Interviewer: The target is a MazF family transcriptional regulator from Thermococcus: MSRRCEAPRGLRQWEVVLLEFPFSDSPKKKLRPVLVLSNSDFNRISNSVVVCQITSNLSSGFKEYNVFIEPGDVCLYGDAFMRPSLVKPYMVFSVSKREVRFKVGVLSEEKADEVKEKLKKLFD

The starting nanobody, numbered sequentially along its chain, is: QLQLVESGGGLVQAGGSLRLSCTASGSTGDMGWFRQGPGKEREFVAYIDRSGSKTYYADSVKGRFTISRDNAKNTLYLQMNSLKSEDTAVYYCAAYSPSGILPDVWGKGTRVTVSS

Predicted starting complex, target first:
Amino acid sequence: MSRRCEAPRGLRQWEVVLLEFPFSDSPKKKLRPVLVLSNSDFNRISNSVVVCQITSNLSSGFKEYNVFIEPGDVCLYGDAFMRPSLVKPYMVFSVSKREVRFKVGVLSEEKADEVKEKLKKLFD
Amino acid sequence: QLQLVESGGGLVQAGGSLRLSCTASGSTGDMGWFRQGPGKEREFVAYIDRSGSKTYYADSVKGRFTISRDNAKNTLYLQMNSLKSEDTAVYYCAAYSPSGILPDVWGKGTRVTVSS
């Protein structure tokens, strides 16, 4: 069951957001989903945030390192439901906070812990 | 512009069955069924990928509802069995854009009323 929650001010760790990337090859603006990995204290003081890729292509990447998320794993800020997707913790990058166009929601604690474990595994 | 039209809603007694259809004006990617009960927020019911091979259900409907699709007819289905009063809602068909993680196109909805 999907959950509703209120969007906080600023960017919080574990938020799902949509970015507008300057290197998009699309002729129209294309919004790309990402998961905020950097903690909220860092996000408050930095002009940038550390994120990882989210994809709707469930065949993408490496199963052992992906985190599968379904509609109930995200507490949504709005009425729409996020379709089943993969978090790819290994596709990490930094972006300016100015590139964030839309906040979708925030991962449940259980799924956030799963992402943490995949990140630990990646760097062991 | 893609259009989605739901049909098959109506009045049904608890324990009964009903089949909803959603006809798309063209080919579609991943799709889902959502519902909004009286005084409640819209909620996820079921999801199916473009090929029809992967499906997901809300816990409240698992084992009772089945989502399916016929891509040759551009039609999405929801078979609803063992209906309960809490299934009373307006049911919406929705489609996802190829790259989007949120539904992009919504139907107008079809009303299902489950009487005791």

Designer: All the structures and binding outcomes here are computed predictions, and none is a measurement.

Interviewer: The first mutant is Tyr96Glu. The binder's Tyr96 rests against the target's Arg83. What happens?

Designer: It comes out far behind the starting design in the prediction, with no reliable bound position. A negative charge might seem a natural partner for arginine, but the broad aromatic ring probably offers a surface that glutamate cannot replace.

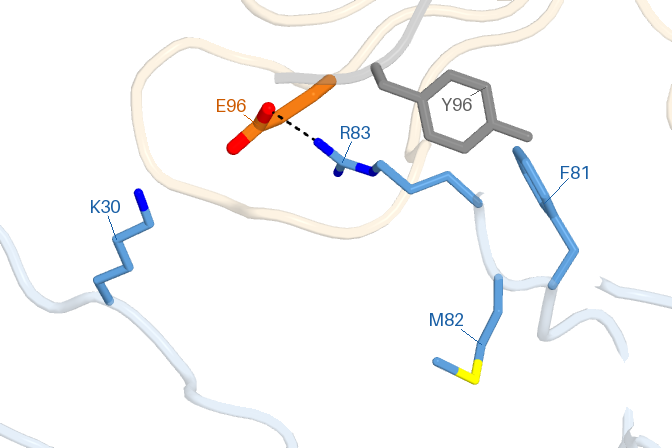
Tyr96Glu, with the old side chain in gray, the new one in orange, and target residues Lys30, Phe81, Met82 and Arg83 in blue. Here and below, any dashes link polar atoms that lie close in one sampled model; the text goes by what most predictions agree on, which may be fewer bonds.

Interviewer: What about Leu102Ala? That leucine nestles among the target's Ala80, Met82, Phe102 and Val104.

Designer: The prediction puts it far behind the start. No convincing complex forms, likely because alanine's methyl group is too short to cover this hydrophobic patch.

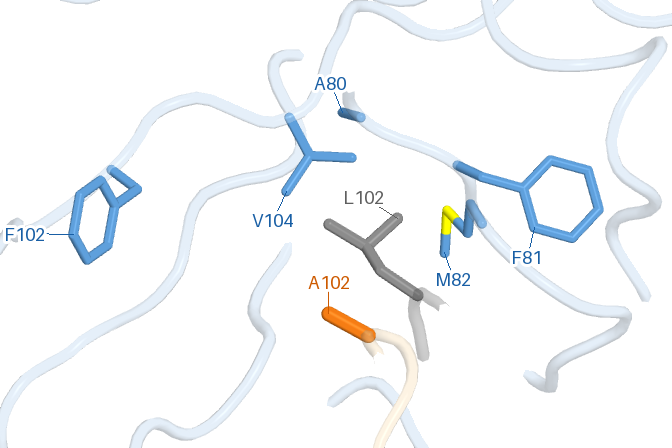
Leu102Ala with the target's Ala80, Met82, Phe102 and Val104.

Interviewer: The binder's Pro103 only grazes the target's Ala80 and Phe81. How does Pro103Phe fare?

Designer: Far behind the start, and its predicted placement is uncertain. Such light contacts don't explain the loss. Proline restricts the backbone, so it may hold the neighboring binder residues in position.

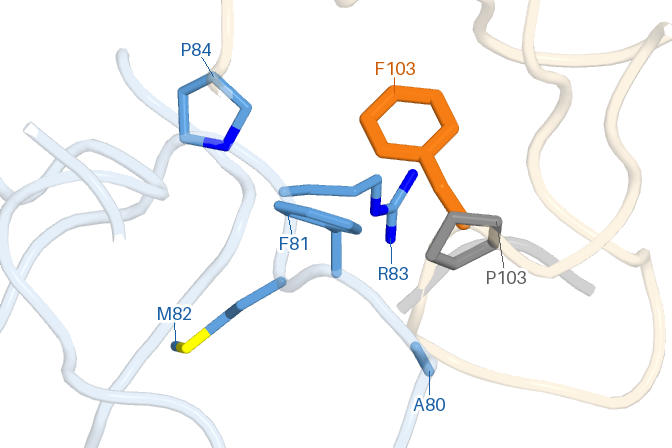
Pro103Phe beside the target's loop from Ala80 to Pro84.

Interviewer: And Leu102Phe, where the leucine meets the target's Ala80, Met82, Phe102 and Val104?

Designer: It comes out about level in the prediction, so the start remains the current lead. The ring keeps the target's Ala80 and Val104 but trades Met82 and Phe102 for Leu18 and Phe81. The binder's Ile101 also loses its backbone hydrogen bond to the target's Arg83. The gains and losses may cancel.

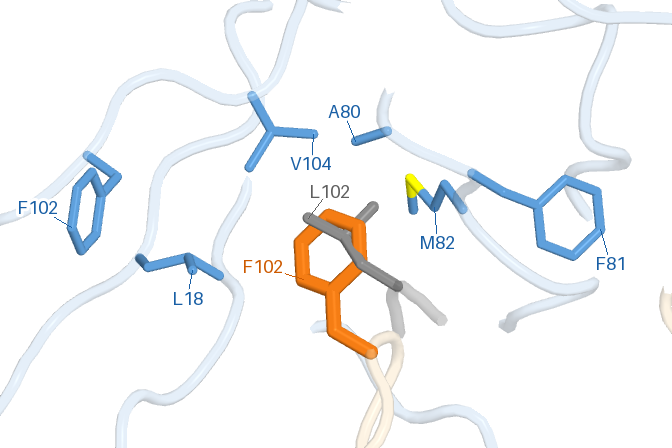
Leu102Phe among the target's Leu18, Ala80, Phe81, Met82, Phe102 and Val104.

Interviewer: Ser99Glu changes a serine that brushes the target's Lys30, Ser56 and Arg83. Where does that land?

Designer: Ahead in the prediction, and it becomes the current lead. Glu99 forms a salt bridge with the target's Arg32. A negative side chain plausibly suits this spot, with lysine and arginines nearby.

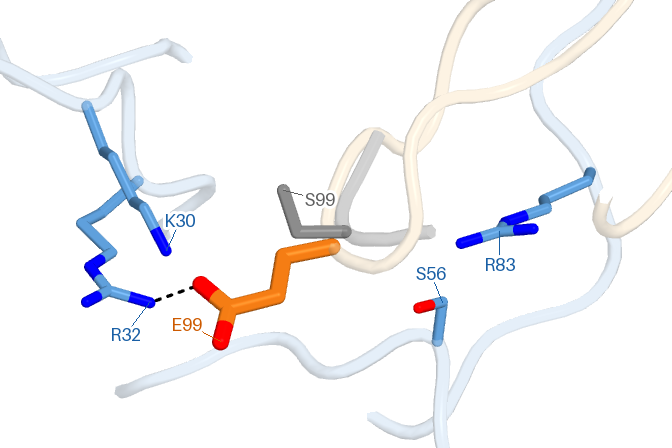
Ser99Glu with the target's Lys30, Arg32, Ser56 and Arg83.

Interviewer: With Glu99 in place, the binder's Leu102 touches the target's Ala80, Met82 and Val104. What does Leu102Phe do here?

Designer: This mutant falls behind the current lead in the prediction. Phenylalanine keeps those contacts and adds the target's Leu18 and Phe81, so the contacts alone don't explain it. The flat ring may fit less comfortably than leucine, and its effect seems to depend on the surrounding sequence.

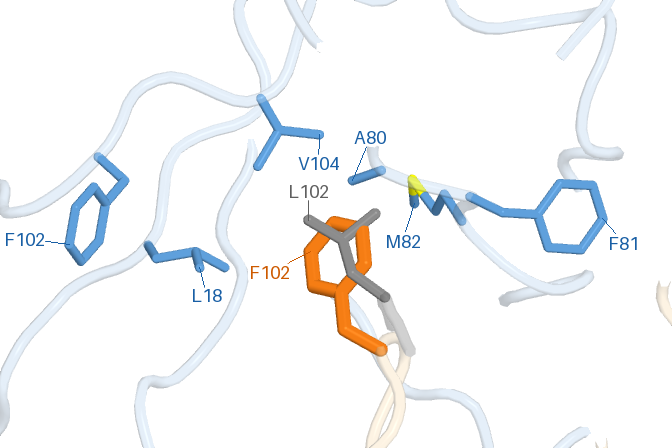
Leu102Phe with the target's Leu18, Ala80, Phe81, Met82 and Val104.

Interviewer: Take Tyr47Glu, Pro98Glu and Leu102Lys together. The tyrosine lies against the target's Phe81, Arg83 and Pro84, the proline's backbone hydrogen-bonds to its Ser56 and Arg83, and the leucine meets its Ala80, Met82 and Val104.

Designer: The combination comes out far behind the current lead, without a dependable predicted complex. Putting charges where tyrosine and leucine pack is a likely cause, since burying a charge is costly, but no single mutation can be blamed.

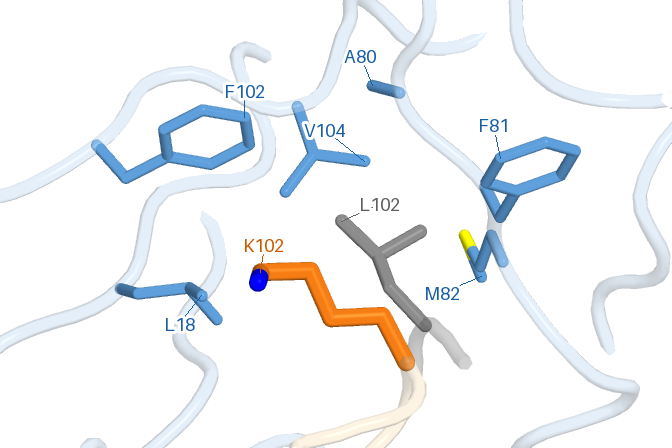
Leu102Lys with the target's Leu18, Ala80, Met82 and Val104.

Interviewer: The binder's Gly100 hydrogen-bonds through its backbone to the target's Arg83. What comes of Gly100Ser?

Designer: It moves ahead in the prediction, so the current lead now carries Glu99 and Ser100. The backbone bond stays, while the binder's Tyr56 loses contact with the target's Glu70. Neither accounts for the gain. Serine is less flexible than glycine and may steady the loop.

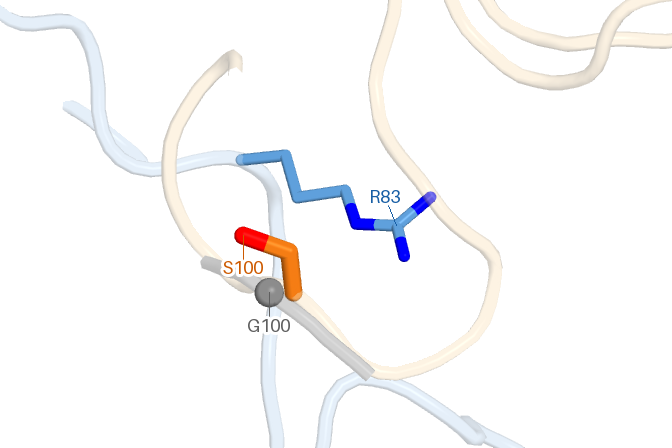
Gly100Ser next to the target's Arg83.

Interviewer: How about Tyr96Asn? In this lead, the tyrosine leans on the target's Arg83 and hydrogen-bonds to the backbone of its Phe81.

Designer: The prediction leaves it far behind and cannot place the binder with confidence. Asparagine can form hydrogen bonds, but it probably lacks the reach and surface to do the tyrosine's jobs.

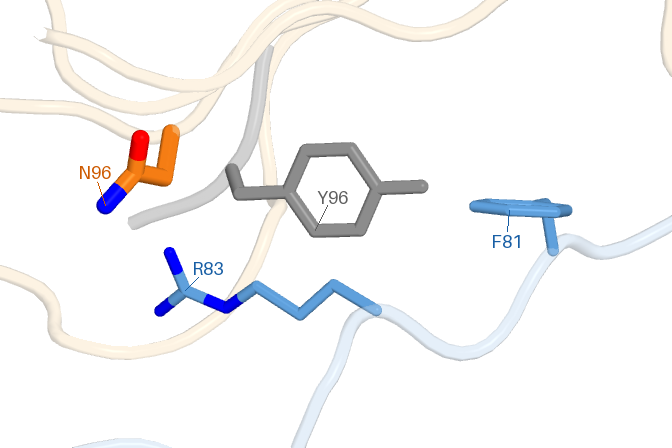
Tyr96Asn, laid onto the earlier design's pose, with the target's Phe81 and Arg83.

Interviewer: The binder's Ile101 touches the target's Leu18, Pro33 and Met82, and shares a backbone-to-backbone hydrogen bond with its Arg83. What does Ile101Val do?

Designer: It draws about level in the prediction, and the lead keeps isoleucine. Valine, one carbon smaller, loses the target's Leu18 but retains the other contacts and the hydrogen bond. That suggests reaching Leu18 is dispensable.

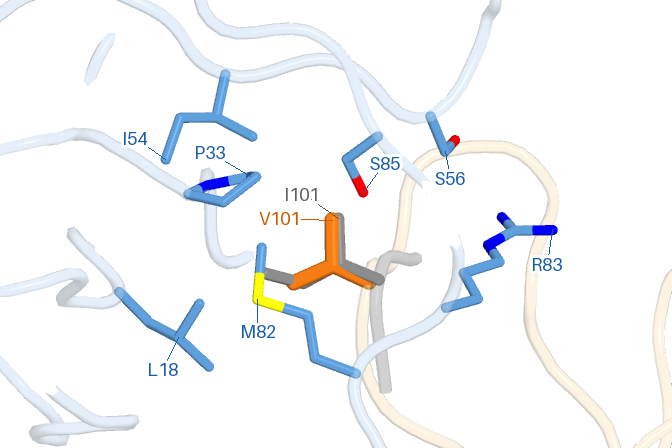
Ile101Val with the target's Leu18, Pro33, Met82 and Arg83.

Interviewer: And Pro98Trp, at the proline whose backbone bonds to the target's Ser56 and Arg83?

Designer: Roughly even with the current lead in the prediction, so proline stays. Both bonds persist, and tryptophan adds a contact with the target's Asn57. There seems to be room for a large side chain, but little reward.

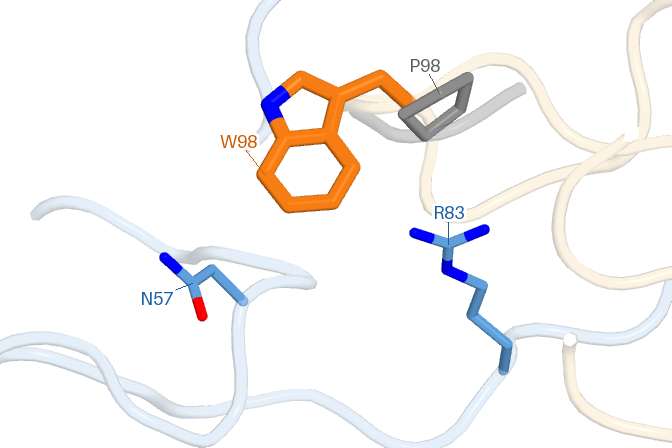
Pro98Trp near the target's Asn57 and Arg83.

Interviewer: Tyr96Asp replaces the tyrosine that contacts the target's Arg83 and the backbone of its Phe81. How does it compare?

Designer: It comes out far behind, with no trustworthy binding mode predicted. Glutamate, asparagine and aspartate all fare similarly, so the likely problem is losing the tyrosine, whether the replacement is acidic or neutral.

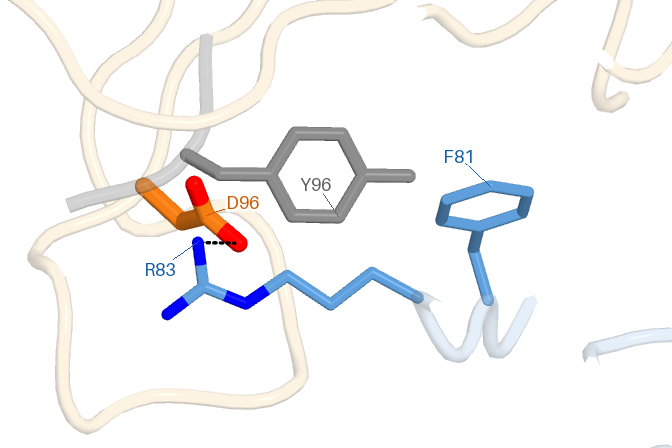
Tyr96Asp with the target's Phe81 and Arg83.

Interviewer: What about Pro103Leu, where the proline lightly touches the target's Ala80 and Phe81?

Designer: In the prediction it trails far behind the current lead and finds no clear seat on the target. Aromatic and aliphatic replacements both do poorly, which fits a role for proline in shaping the loop, though a lack of space could also explain it.

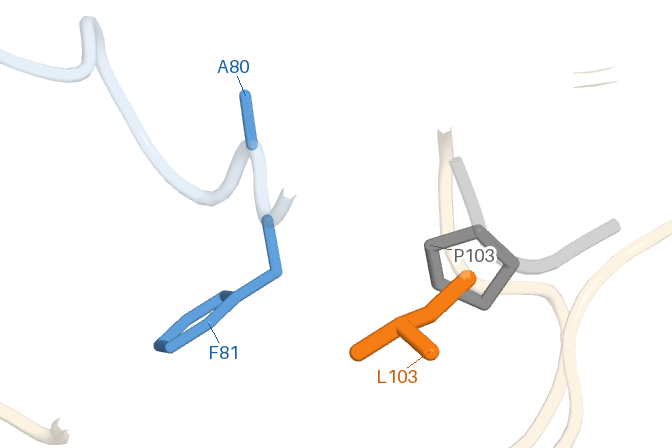
Pro103Leu beside the target's Ala80 and Phe81.

Interviewer: Another mutant combines Gly29Asp, Ser97Gln and Glu99Asp. The glycine has no consistent target contact, the serine's backbone bonds to the target's Arg83, and the glutamate now only skims its Ser56 and Arg83.

Designer: This one comes out ahead in the prediction, and all three mutations join Ser100 in the current lead. Asp29 forms a salt bridge with the target's Arg83, Gln97 keeps the backbone bond, and Asp99 lightly touches the target's Lys30, Arg32, Pro33, Ser56 and Arg83. The new bridge is a plausible reason, but no mutant isolates it. The earlier bridge from Glu99 is already absent before this change, so general charge attraction may matter more there than a fixed pairing.

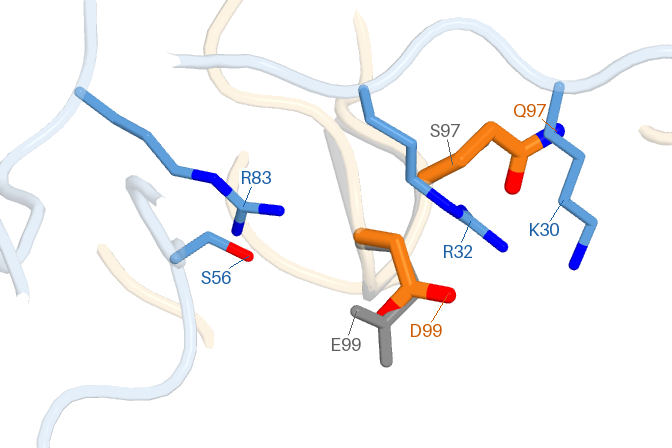
Glu99Asp and Ser97Gln with the target's Lys30, Arg32, Ser56 and Arg83.

Interviewer: Consider Ile101Trp. The isoleucine sits against the target's Leu18, Pro33 and Met82, with its backbone bonded to that of Arg83.

Designer: The prediction places it far behind the current lead. Tryptophan keeps that packing, adds the target's Val16, Ile54 and Val104, and hydrogen-bonds to its Ser85, while the binder's Tyr47 gains a hydrogen bond to the target's Arg83. But position 101 loses its backbone bond. The binder's Glu41 and Arg42 also lose their salt bridges to the target's Arg4 and Asp79, and Tyr96 loses its bond to the target's Phe81. The bulky ring probably shifts the binder, gaining local contacts at the expense of distant ones.

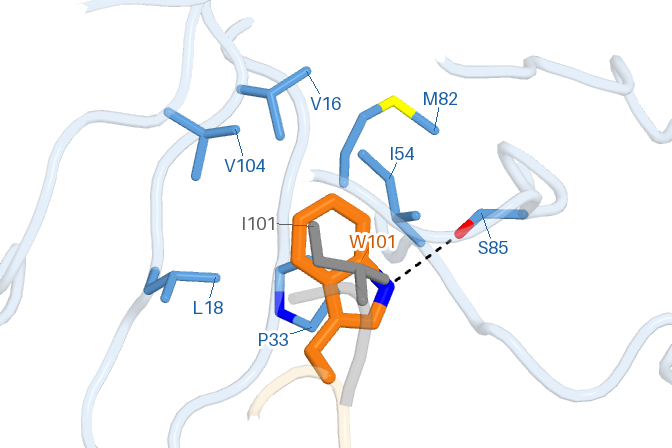
Ile101Trp among the target's Val16, Leu18, Pro33, Ile54, Met82, Ser85 and Val104.

Interviewer: The binder's Asp30 lies against the target's Arg83 and forms a salt bridge with it. What happens with Asp30Tyr?

Designer: It drops far behind in the prediction. Tyrosine still touches the arginine, but the bridge is gone, and the target's Phe81 gains contact with the binder's Pro103 while losing its Tyr56. The negative charge seems to matter, even with Asp29 next door.

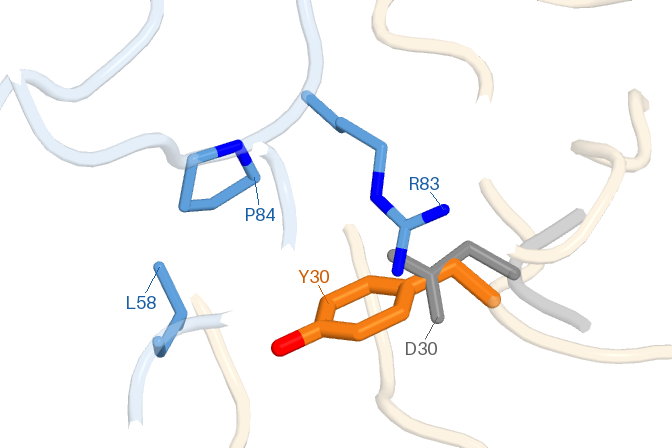
Asp30Tyr with the target's Leu58, Arg83 and Pro84.

Interviewer: And Pro98Ala, given that proline's backbone bonds to the target's Ser56 and Arg83?

Designer: The mutant comes out about level in the prediction, leaving the lead unchanged. Alanine loses those bonds and only brushes the target's Arg83. With tryptophan also tolerated, neither the proline ring nor these bonds appears essential.

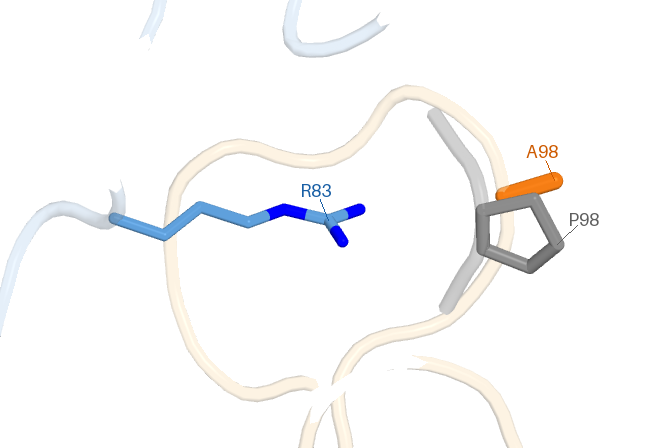
Pro98Ala next to the target's Arg83.

Interviewer: How does Leu102Met fare? In the current lead, the leucine contacts the target's Met82, Phe102 and Val104.

Designer: Far behind in the prediction. Methionine keeps the target's Met82 and Val104 and picks up Ala80 and Phe81, but loses Phe102. That exchange hardly explains so large a drop. Alongside alanine and phenylalanine, it suggests that leucine's branched shape matters as well as its hydrophobicity.

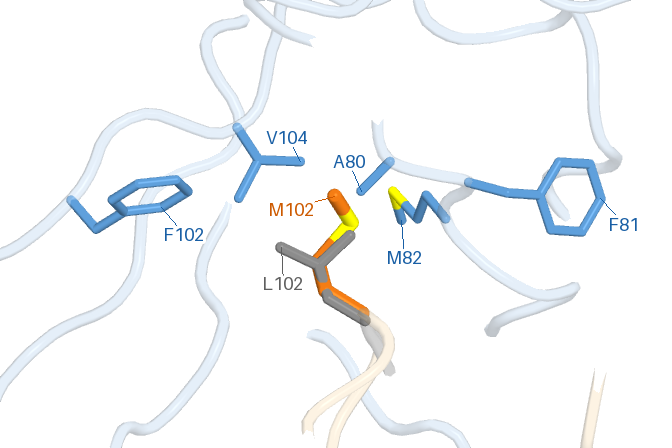
Leu102Met with the target's Ala80, Phe81, Met82, Phe102 and Val104.

Interviewer: Which design is best overall?

Designer: The one carrying Gly29Asp, Ser97Gln, Ser99Asp and Gly100Ser relative to the start. It comes out far ahead of the start in the prediction, with a confidently modelled interface. Its sequence is: QLQLVESGGGLVQAGGSLRLSCTASGSTDDMGWFRQGPGKEREFVAYIDRSGSKTYYADSVKGRFTISRDNAKNTLYLQMNSLKSEDTAVYYCAAYQPDSILPDVWGKGTRVTVSS

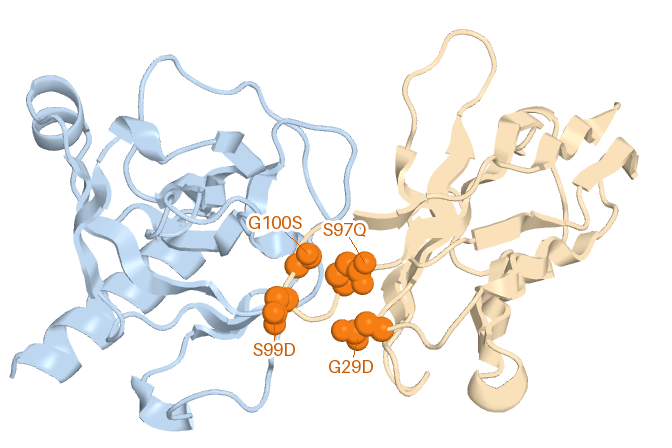
The whole final complex, with the target in pale blue, the binder in pale orange, and side chains that differ from the start as orange spheres.

Interviewer: So what does this target want from a binder?

Designer: The predictions favor surrounding the target's Arg83. The binder offers it acidic side chains at 29 and 30, tyrosine rings at 47 and 96, and backbone hydrogen bonds from 97, 98, 100 and 101. Among those side chains, Asp30 and Tyr96 have the clearest support from single mutations. The predictions also prefer serine to glycine at 100, and an acidic residue at 99, near the target's Lys30 and Arg32.

On the hydrophobic patch around the target's Met82, they favor medium, branched binder side chains: isoleucine or valine at 101 and leucine at 102, followed by proline at 103. The binder's Phe34, Phe44, Tyr47 and Tyr56 gather around the target's Phe81, and the binder's Glu41 and Arg42 pair with the target's Arg4 and Asp79, though no mutant tests these individually. Binder position 98 accepts both small and large replacements.

The predictions argue against short polar residues at binder position 96, removing the charge at 30, tryptophan's bulk at 101, and replacing Leu102 or Pro103. On this target, a side chain that touches more residues does not necessarily improve predicted binding.